# Side-chain replacements in a nanobody against a PqqD family chaperone

The starting design is a 113-residue nanobody that meets its target with all three binding loops (CDRs) and part of its framework. The target is an HPr-rel-A system PqqD family peptide chaperone from an unclassified Thioalkalivibrio. Nothing here has been tested at the bench: structures and outcomes alike come from computation.

Target: MSDNALQIVQGVHLRQCGEQWAAFHVGTGDTHLLDAVAGEILHCLRERGPLRRSDLSDCLEWDDAGGGPLAEWVAALLNHRLIREHVECLRGNAD

Starting nanobody: EVQLVESGGGVVQPGGSLRLSCVASRIITDFDAFAWYRQTPGNQRDWLATIRAGGRTSYADSVKGRFTVSRDNAKNTVYLQMNSLRPEDTALYYCRDMYYKYWGQGTLVTVSS

Predicted starting complex, target first:
Amino acid sequence: MSDNALQIVQGVHLRQCGEQWAAFHVGTGDTHLLDAVAGEILHCLRERGPLRRSDLSDCLEWDDAGGGPLAEWVAALLNHRLIREHVECLRGNAD
Amino acid sequence: EVQLVESGGGVVQPGGSLRLSCVASRIITDFDAFAWYRQTPGNQRDWLATIRAGGRTSYADSVKGRFTVSRDNAKNTVYLQMNSLRPEDTALYYCRDMYYKYWGQGTLVTVSS
């Protein structure tokens, strides 16, 4: 299912400076400069926990029926390992 | 408060071209993202194109290959070049500031024979 929930990677910290954001990963030491929208995506995920793309589009207040503009930001954030897909681990009564 | 003003709409024959402009009331930079949408009466606004950091662009399938989004940060302006226009492209066209969530008033495009 292509609409798995997205979540911020553990160890990623955000700092906002005006309209610009930086994401710092404590485990790797990597720092990423982000556009304002990418920063807002990470902020939503930090505040609300895992969100499917449609819920994330709502959080961003984009009001497009398909969340159409979101895909390339999500792809970039996944590539930088700042977010990941939340994959349910099925072990019977685990969790 | 951010204002966006679209212009460049008009009446054009099928197969024609138009270039829309969206002028922002704030300084825009390579870190900003803007998008174009269109709306017909009784329907939700449909996303068409986005320009974001680094000048990266993306397009809805319905317009890919025909529409091109660009921007000129020195003029605080975002553009939508529309080629090979079809009657189904008739709509009110809006630009949107994707961070501040503001919409313009729209500019009407009519494609008719």

Numbering is sequential along each chain, with no antibody scheme applied. CDR1 reaches the target's Glu19, Gln20 and Leu34 to Ala36, while CDR2 rests on helical Glu72 and Trp73. CDR3 spans the target's Glu19, Glu40 and the stretch from Leu60 to Trp62. Replacements are always in the nanobody, and each trial is compared with the best design so far.

## Trial 1: Arg52Phe

Q: Arg52 in CDR2 lies against the target's Trp73. What does phenylalanine do here?

A: The modelled interaction gets much weaker, and no reliable pose emerges. Aromatic rings can pair well, but a rigid ring may fit this spot less easily than arginine's flexible chain.

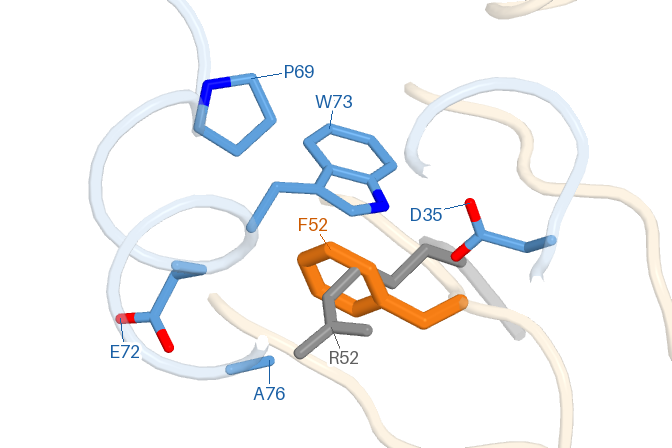
Arg52Phe near Glu72 and Trp73, with the old side chain gray, the new one orange and target residues blue. The close-ups each come from a single predicted structure, whose polar contacts are dashed; the text follows the consensus of the predictions, so the two can differ.

## Trial 2: Arg52Phe/Tyr99Ile

Q: Arg52 contacts the target's Trp73, and Tyr99 in CDR3 covers its Ala36 and Glu40. How does changing both fare?

A: This variant is expected to be a much weaker binder, and its placement is uncertain. Phe52 alone is already costly, so isoleucine's own effect is unclear.

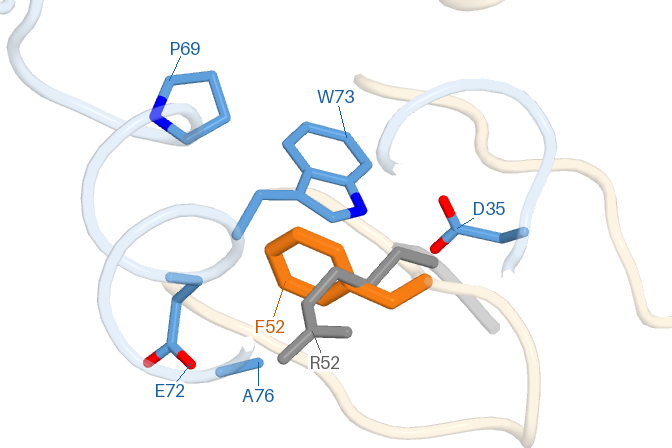
Arg52Phe beside the target's Glu72 and Trp73.

## Trial 3: Thr50Ser

Q: Thr50 in CDR2 also touches the target's Trp73. Does removing its methyl group matter?

A: Serine is predicted to be very harmful. The complex cannot be modelled with confidence, but the methyl plausibly supplies nonpolar contact with the tryptophan ring.

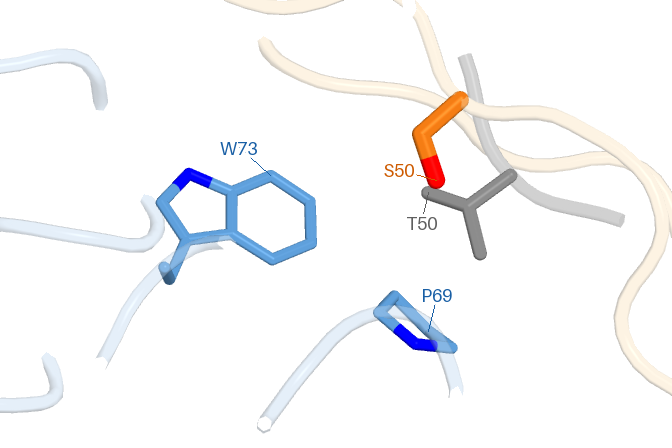
Thr50Ser with the target's Pro69 and Trp73.

## Trial 4: Arg52Asn

Q: What if Arg52, resting on the target's Trp73, becomes a short, neutral amide?

A: The modelled interaction gets weaker, with no dependable pose. Asparagine probably offers too little hydrocarbon to lie along the ring.

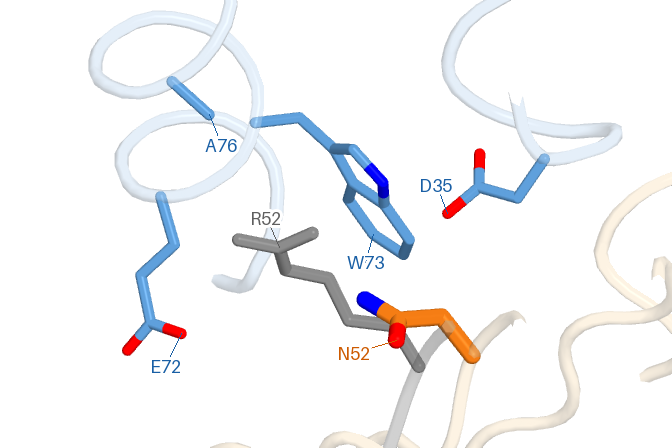
Arg52Asn near the target's Glu72 and Trp73.

## Trial 5: Arg96Tyr

Q: Arg96 in CDR3 hydrogen-bonds to the backbone of the target's Glu61 and leans on Trp62. How does tyrosine compare?

A: It is predicted to be harmful, leaving the binding geometry unresolved. This target loop is rich in acidic residues, so losing a positive charge is a plausible cause.

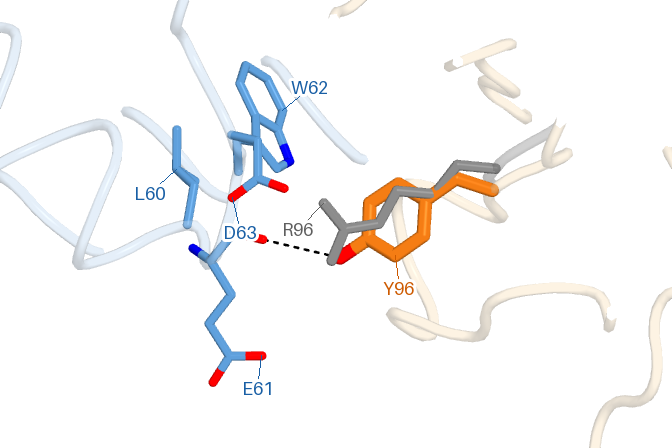
Arg96Tyr beside the target's Glu61, Trp62 and Asp63.

## Trial 6: Tyr99Met

Q: Tyr99 sits against the target's Ala36 and Glu40. What follows when methionine takes its place?

A: A weaker binder is expected, and its contacts cannot be assigned reliably. Tyrosine's flat ring, its hydroxyl or both may suit this partly polar surface.

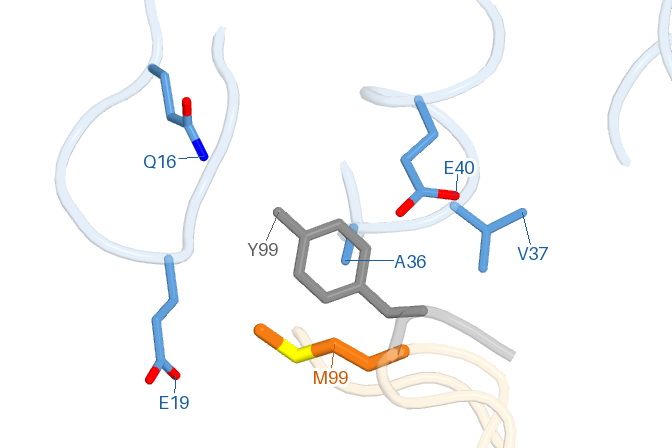
Tyr99Met near the target's Ala36 and Glu40.

## Trial 7: Tyr99Phe/Lys101Arg

Q: Tyr99 meets the target's Ala36 and Glu40. Lys101 forms a salt bridge with Glu40, hydrogen-bonds to the Leu60 backbone and touches Leu60 and Trp62. What do two conservative replacements do?

A: Together they are predicted to be very harmful, and the pose becomes uncertain. Ring and charge survive, so the missing hydroxyl or arginine's broader tip could be responsible.

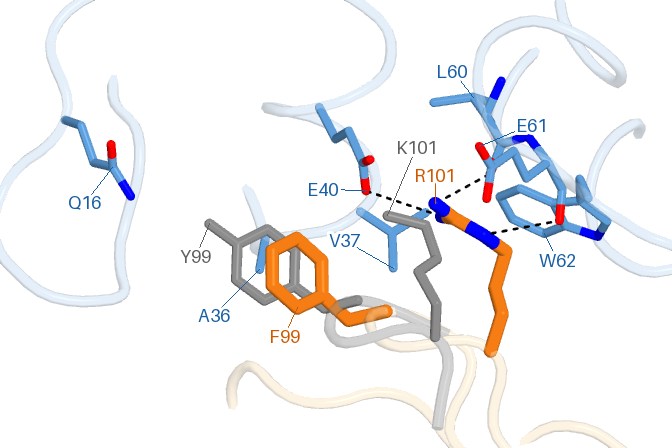
Tyr99Phe/Lys101Arg with the target's Glu40, Leu60 and Trp62.

## Trial 8: Phe31Asp/Arg52Pro/Ser58Asn/Tyr99Phe

Q: Phe31 in CDR1 contacts the target's Gln20, Leu34 and Asp35, and makes a backbone hydrogen bond with Ala36. Arg52 touches Trp73, Ser58 touches Glu72, and Tyr99 touches Ala36 and Glu40. What happens when all four change?

A: The modelled interaction gets far weaker, without a trustworthy pose. Asp31 might be repelled by the target's Asp35, but no single replacement can be blamed.

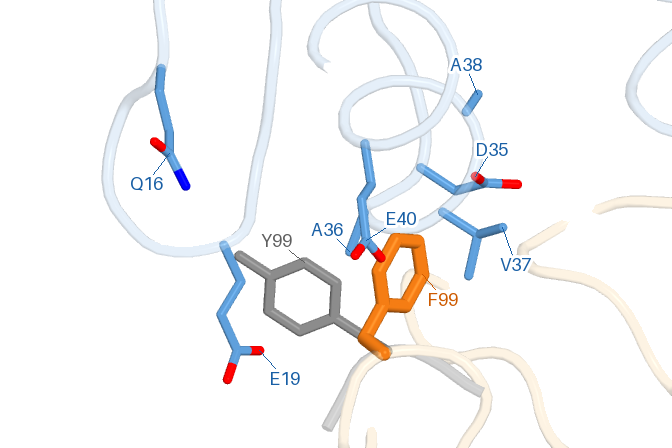
Tyr99Phe near the target's Ala36 and Glu40, with the variant laid onto the earlier design's pose.

## Trial 9: Ser58Gly

Q: Ser58 in CDR2 rests against the target's Glu72. What is the effect of removing its side chain?

A: Glycine is predicted to be helpful and is carried forward. It only grazes Glu72, and the nanobody's Phe31 loses contact with the target's Leu34. These contacts do not explain the gain, though relief of crowding is possible.

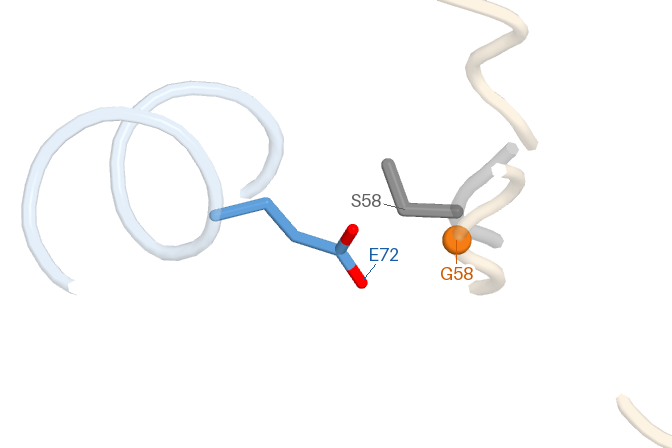
Ser58Gly beside the target's Glu72.

## Trial 10: Gly58Leu/Tyr100Phe

Q: Gly58 just brushes the target's Glu72, while Tyr100 in CDR3 lies against Glu19 and hydrogen-bonds to it. How do more hydrophobic residues fare?

A: The pair is expected to make a weaker binder, whose orientation is unclear. Leucine may crowd the helix, and phenylalanine has no hydroxyl to offer Glu19; either could matter.

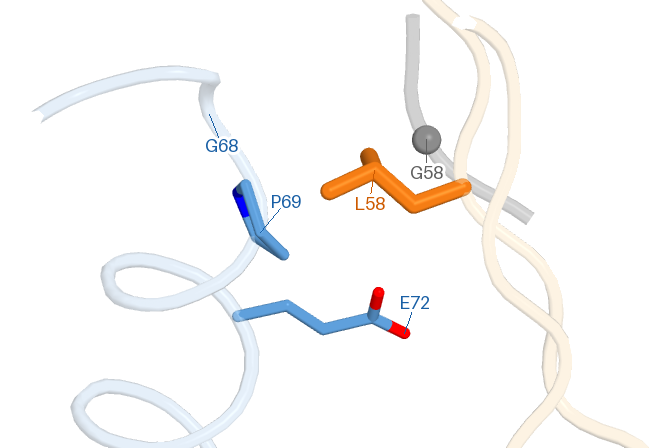
Gly58Leu near the target's Pro69 and Glu72.

## Trial 11: Arg52Phe/Thr57Lys/Gly58Arg/Lys101His

Q: Arg52 now contacts the target's Glu72 and Trp73, with Thr57 and Gly58 skimming Glu72. Lys101 engages Glu40, Leu60 and Trp62. What does this rearrangement of charges do?

A: The modelled interaction gets much weaker, and no convincing pose is found. Any attraction of the new positive charges to Glu72 seems insufficient in a set that includes Phe52 and gives up lysine's salt bridge.

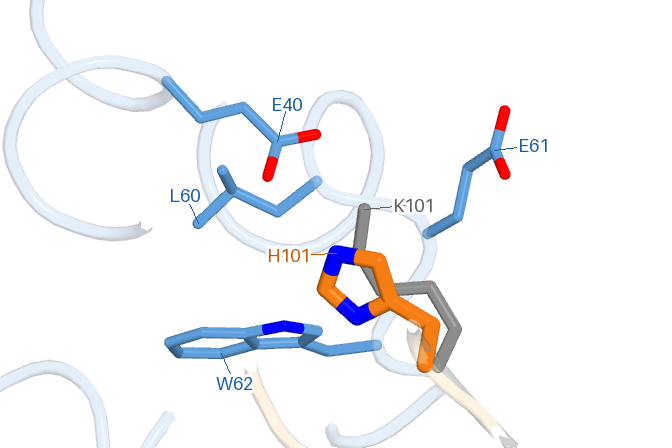
Lys101His near the target's Glu40 and Trp62, with the variant laid onto the earlier design's pose.

## Trial 12: Thr50Pro

Q: Thr50 touches the target's Trp73. What does proline do there?

A: The modelled interaction gets stronger, so Pro50 stays. Its ring contacts the target's Pro69, Glu72 and Trp73. The framework's Tyr37 and Trp47 pick up hydrogen bonds to the target's Asp64 and Gly68 backbone, respectively, although Arg96 loses its bond to Glu61. Alongside the serine result, this suggests that position 50 rewards compact nonpolar bulk.

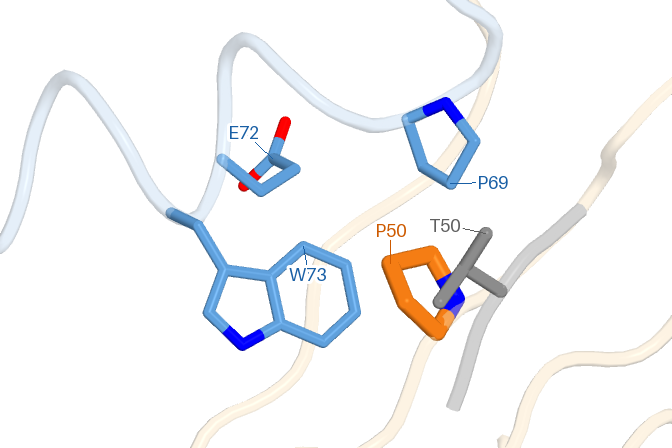
Thr50Pro with the target's Pro69, Glu72 and Trp73.

## Trial 13: Phe31Ser/Arg52Met

Q: Phe31 now touches the target's Gln20 and Leu33 and keeps its backbone bond to Ala36. Arg52 lies on Glu72 and Trp73, hydrogen-bonding to the Glu72 backbone. How do serine and methionine fare?

A: This design is expected to be a stronger binder, and both replacements are kept. Ser31 hydrogen-bonds to Gln20 and retains the Ala36 bond, while Met52 still covers Glu72 and Trp73. The nanobody's Ala53 and Arg56 gain contact with the target's Leu34 and Ala76, respectively. Methionine shares arginine's length and flexibility, which may be what this site needs, but the credit cannot be divided.

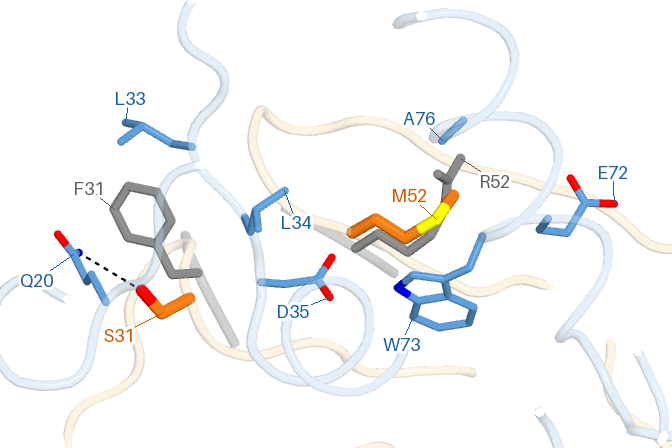
Phe31Ser/Arg52Met near the target's Gln20, Glu72 and Trp73.

## Trial 14: Ser31Gly/Pro50Thr

Q: Ser31 hydrogen-bonds to the target's Gln20 and Ala36, and Pro50 meets Pro69, Glu72 and Trp73. What comes of glycine at one and a return to threonine at the other?

A: The combination is predicted to be very harmful. Gly31 keeps only the Ala36 backbone bond, Thr50 touches only Trp73, and the nanobody's Trp47 loses its bond to Gly68. Lys101 regains a salt bridge with the target's Glu40, but the thinner contact at both sites probably outweighs it.

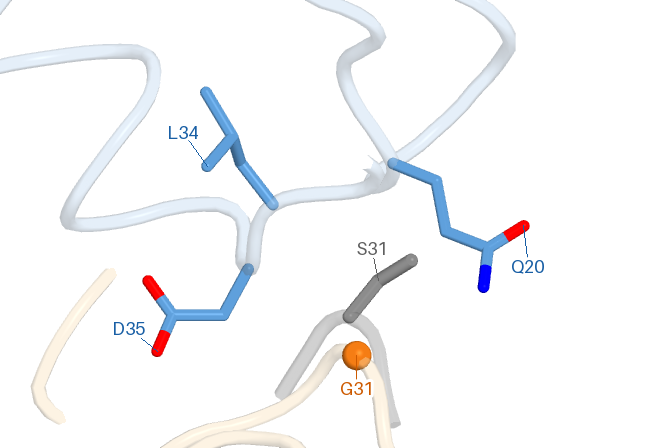
Ser31Gly beside the target's Gln20, Leu34 and Asp35.

## Trial 15: Ser31Met/Ala33Tyr

Q: Ser31 bonds to the target's Gln20 and Ala36, and Ala33 sits against Asp35 and Trp73. What happens when both grow?

A: A much weaker binder is expected, with no well-defined pose. Tyrosine may be too large for alanine's pocket, though methionine's share is unknown.

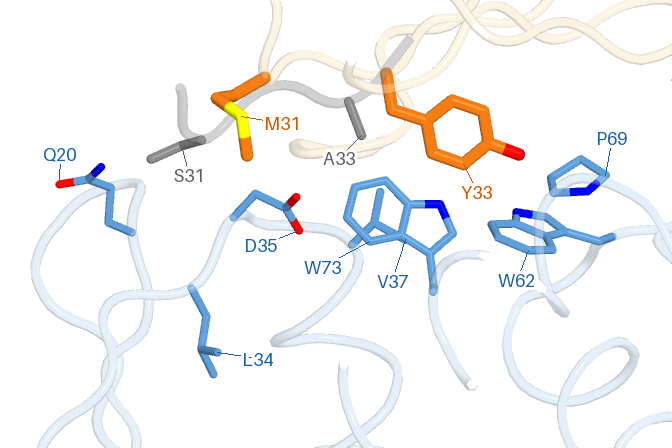
Ser31Met/Ala33Tyr near the target's Gln20, Asp35 and Trp73.

## Trial 16: Thr29Ser/Met52Asn

Q: Thr29 in CDR1 lightly touches the target's Gln20, and Met52 covers Glu72 and Trp73. How does shortening both turn out?

A: The modelled interaction gets far weaker. The nanobody shifts, Ser29 makes no lasting contact, and Asn52 reaches only Trp73. Its Ala33, Trp47 and Ala53 also lose contacts. Asparagine fared poorly alone in trial 4, making it the likelier cause.

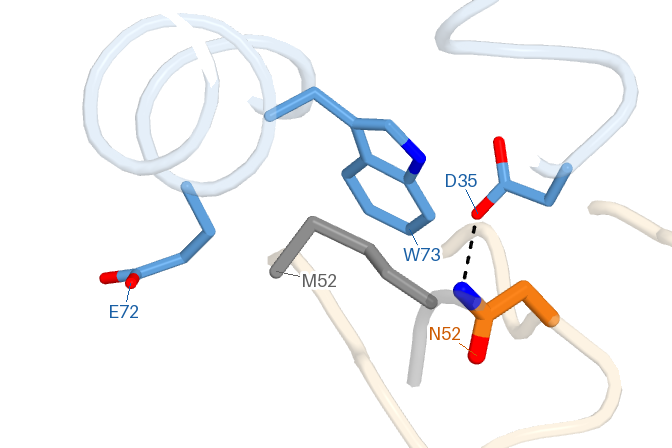
Met52Asn with the target's Glu72 and Trp73.

## Trial 17: Asp30Thr/Ser31Asp/Gly58Pro/Tyr99Asp

Q: Asp30 and Gly58 graze the target's Asp35 and Glu72, respectively. Ser31 bonds to Gln20 and Ala36, and Tyr99 covers Ala36 and Glu40. What do these four replacements do?

A: They are predicted to be very harmful, and the nanobody cannot be placed reliably. The new aspartates may be repelled by the target's Asp35 and Glu40, but their effects are not isolated.

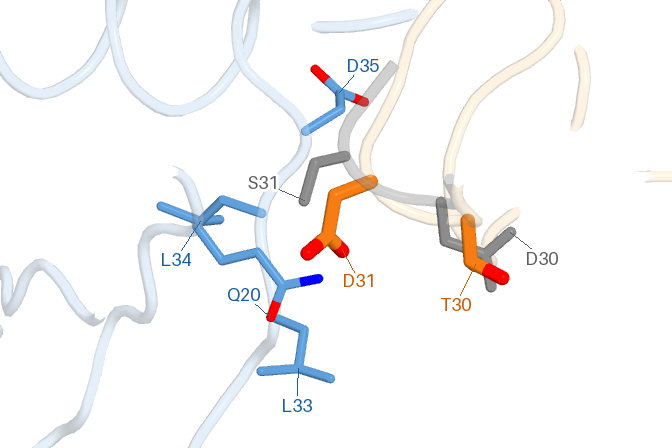
Asp30Thr/Ser31Asp near the target's Gln20 and Asp35, with the variant laid onto the earlier design's pose.

## Trial 18: Ser31Trp/Asp32Ser/Gly55Asp/Thr57Ser

Q: Ser31 bonds to the target's Gln20 and Ala36, while Asp32, Gly55 and Thr57 have no persistent contact. How does this set fare?

A: The modelled interaction gets stronger, and all four are kept. Trp31 spreads over the target's Glu19, Gln20, Leu33, Leu34 and Asp35, retaining the Ala36 bond. Ser32 hydrogen-bonds to Glu19, and the nanobody's Arg26 regains its salt bridge there. Asp55 and Ser57 make no lasting contact. The broad ring and the removal of an acid near Glu19 are the likeliest contributors, though neither is tested alone.

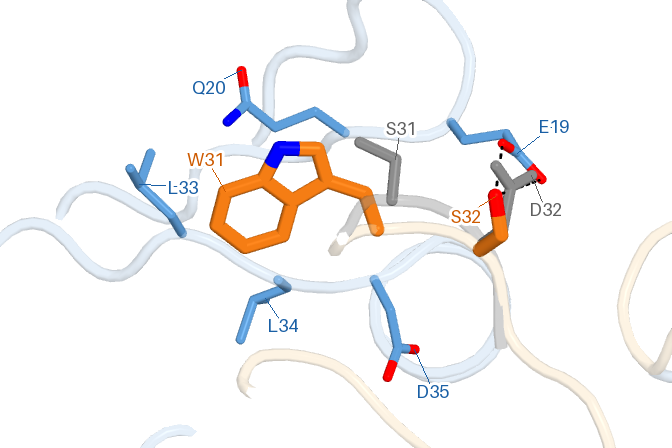
Ser31Trp/Asp32Ser with the target's Glu19, Gln20, Leu34 and Asp35.

## What this target wants from a binder

The design from trial 18 is the best overall. It has a confidently modelled interface and is expected to be a much stronger binder than the start, carrying Phe31Trp/Asp32Ser/Thr50Pro/Arg52Met/Gly55Asp/Thr57Ser/Ser58Gly.

Final nanobody: EVQLVESGGGVVQPGGSLRLSCVASRIITDWSAFAWYRQTPGNQRDWLAPIMAGDRSGYADSVKGRFTVSRDNAKNTVYLQMNSLRPEDTALYYCRDMYYKYWGQGTLVTVSS

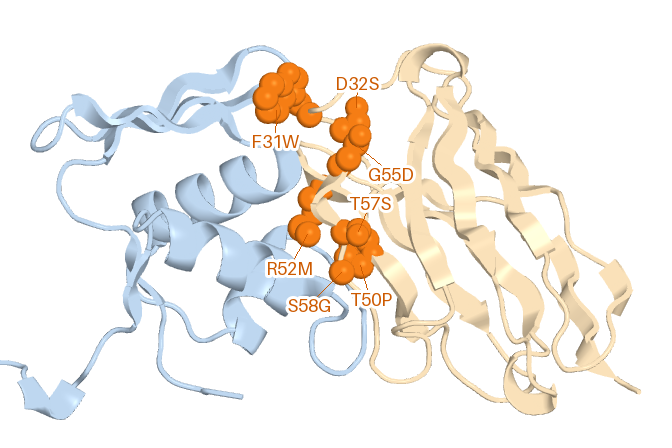
The final complex, with the target pale blue, the nanobody pale orange and side chains that differ from the start as orange spheres.

Around the target's Pro69, Glu72 and Trp73, the predictions favor close nonpolar contact: compact proline at nanobody position 50 and a long, flexible chain at 52, supported by Ala33, Trp47 and Met98. They also favor glycine over serine at 58.

In CDR1, the favored combination is a broad ring at 31, with its backbone bonded to the target's Ala36, and a neutral hydrogen-bond donor at 32 facing Glu19. Tyr99 is worth keeping against the target's Ala36 and Glu40. So are Arg26, Arg96 and Lys101, which finally pair with the target's Glu19, Asp64 and Glu61, respectively.

The predictions argue against serine at 50, phenylalanine or asparagine at 52, tyrosine at 96 and methionine at 99. Bulk at 33 or 58 and acids at 31 or 99 also look unfavorable, though that evidence comes only from combined replacements.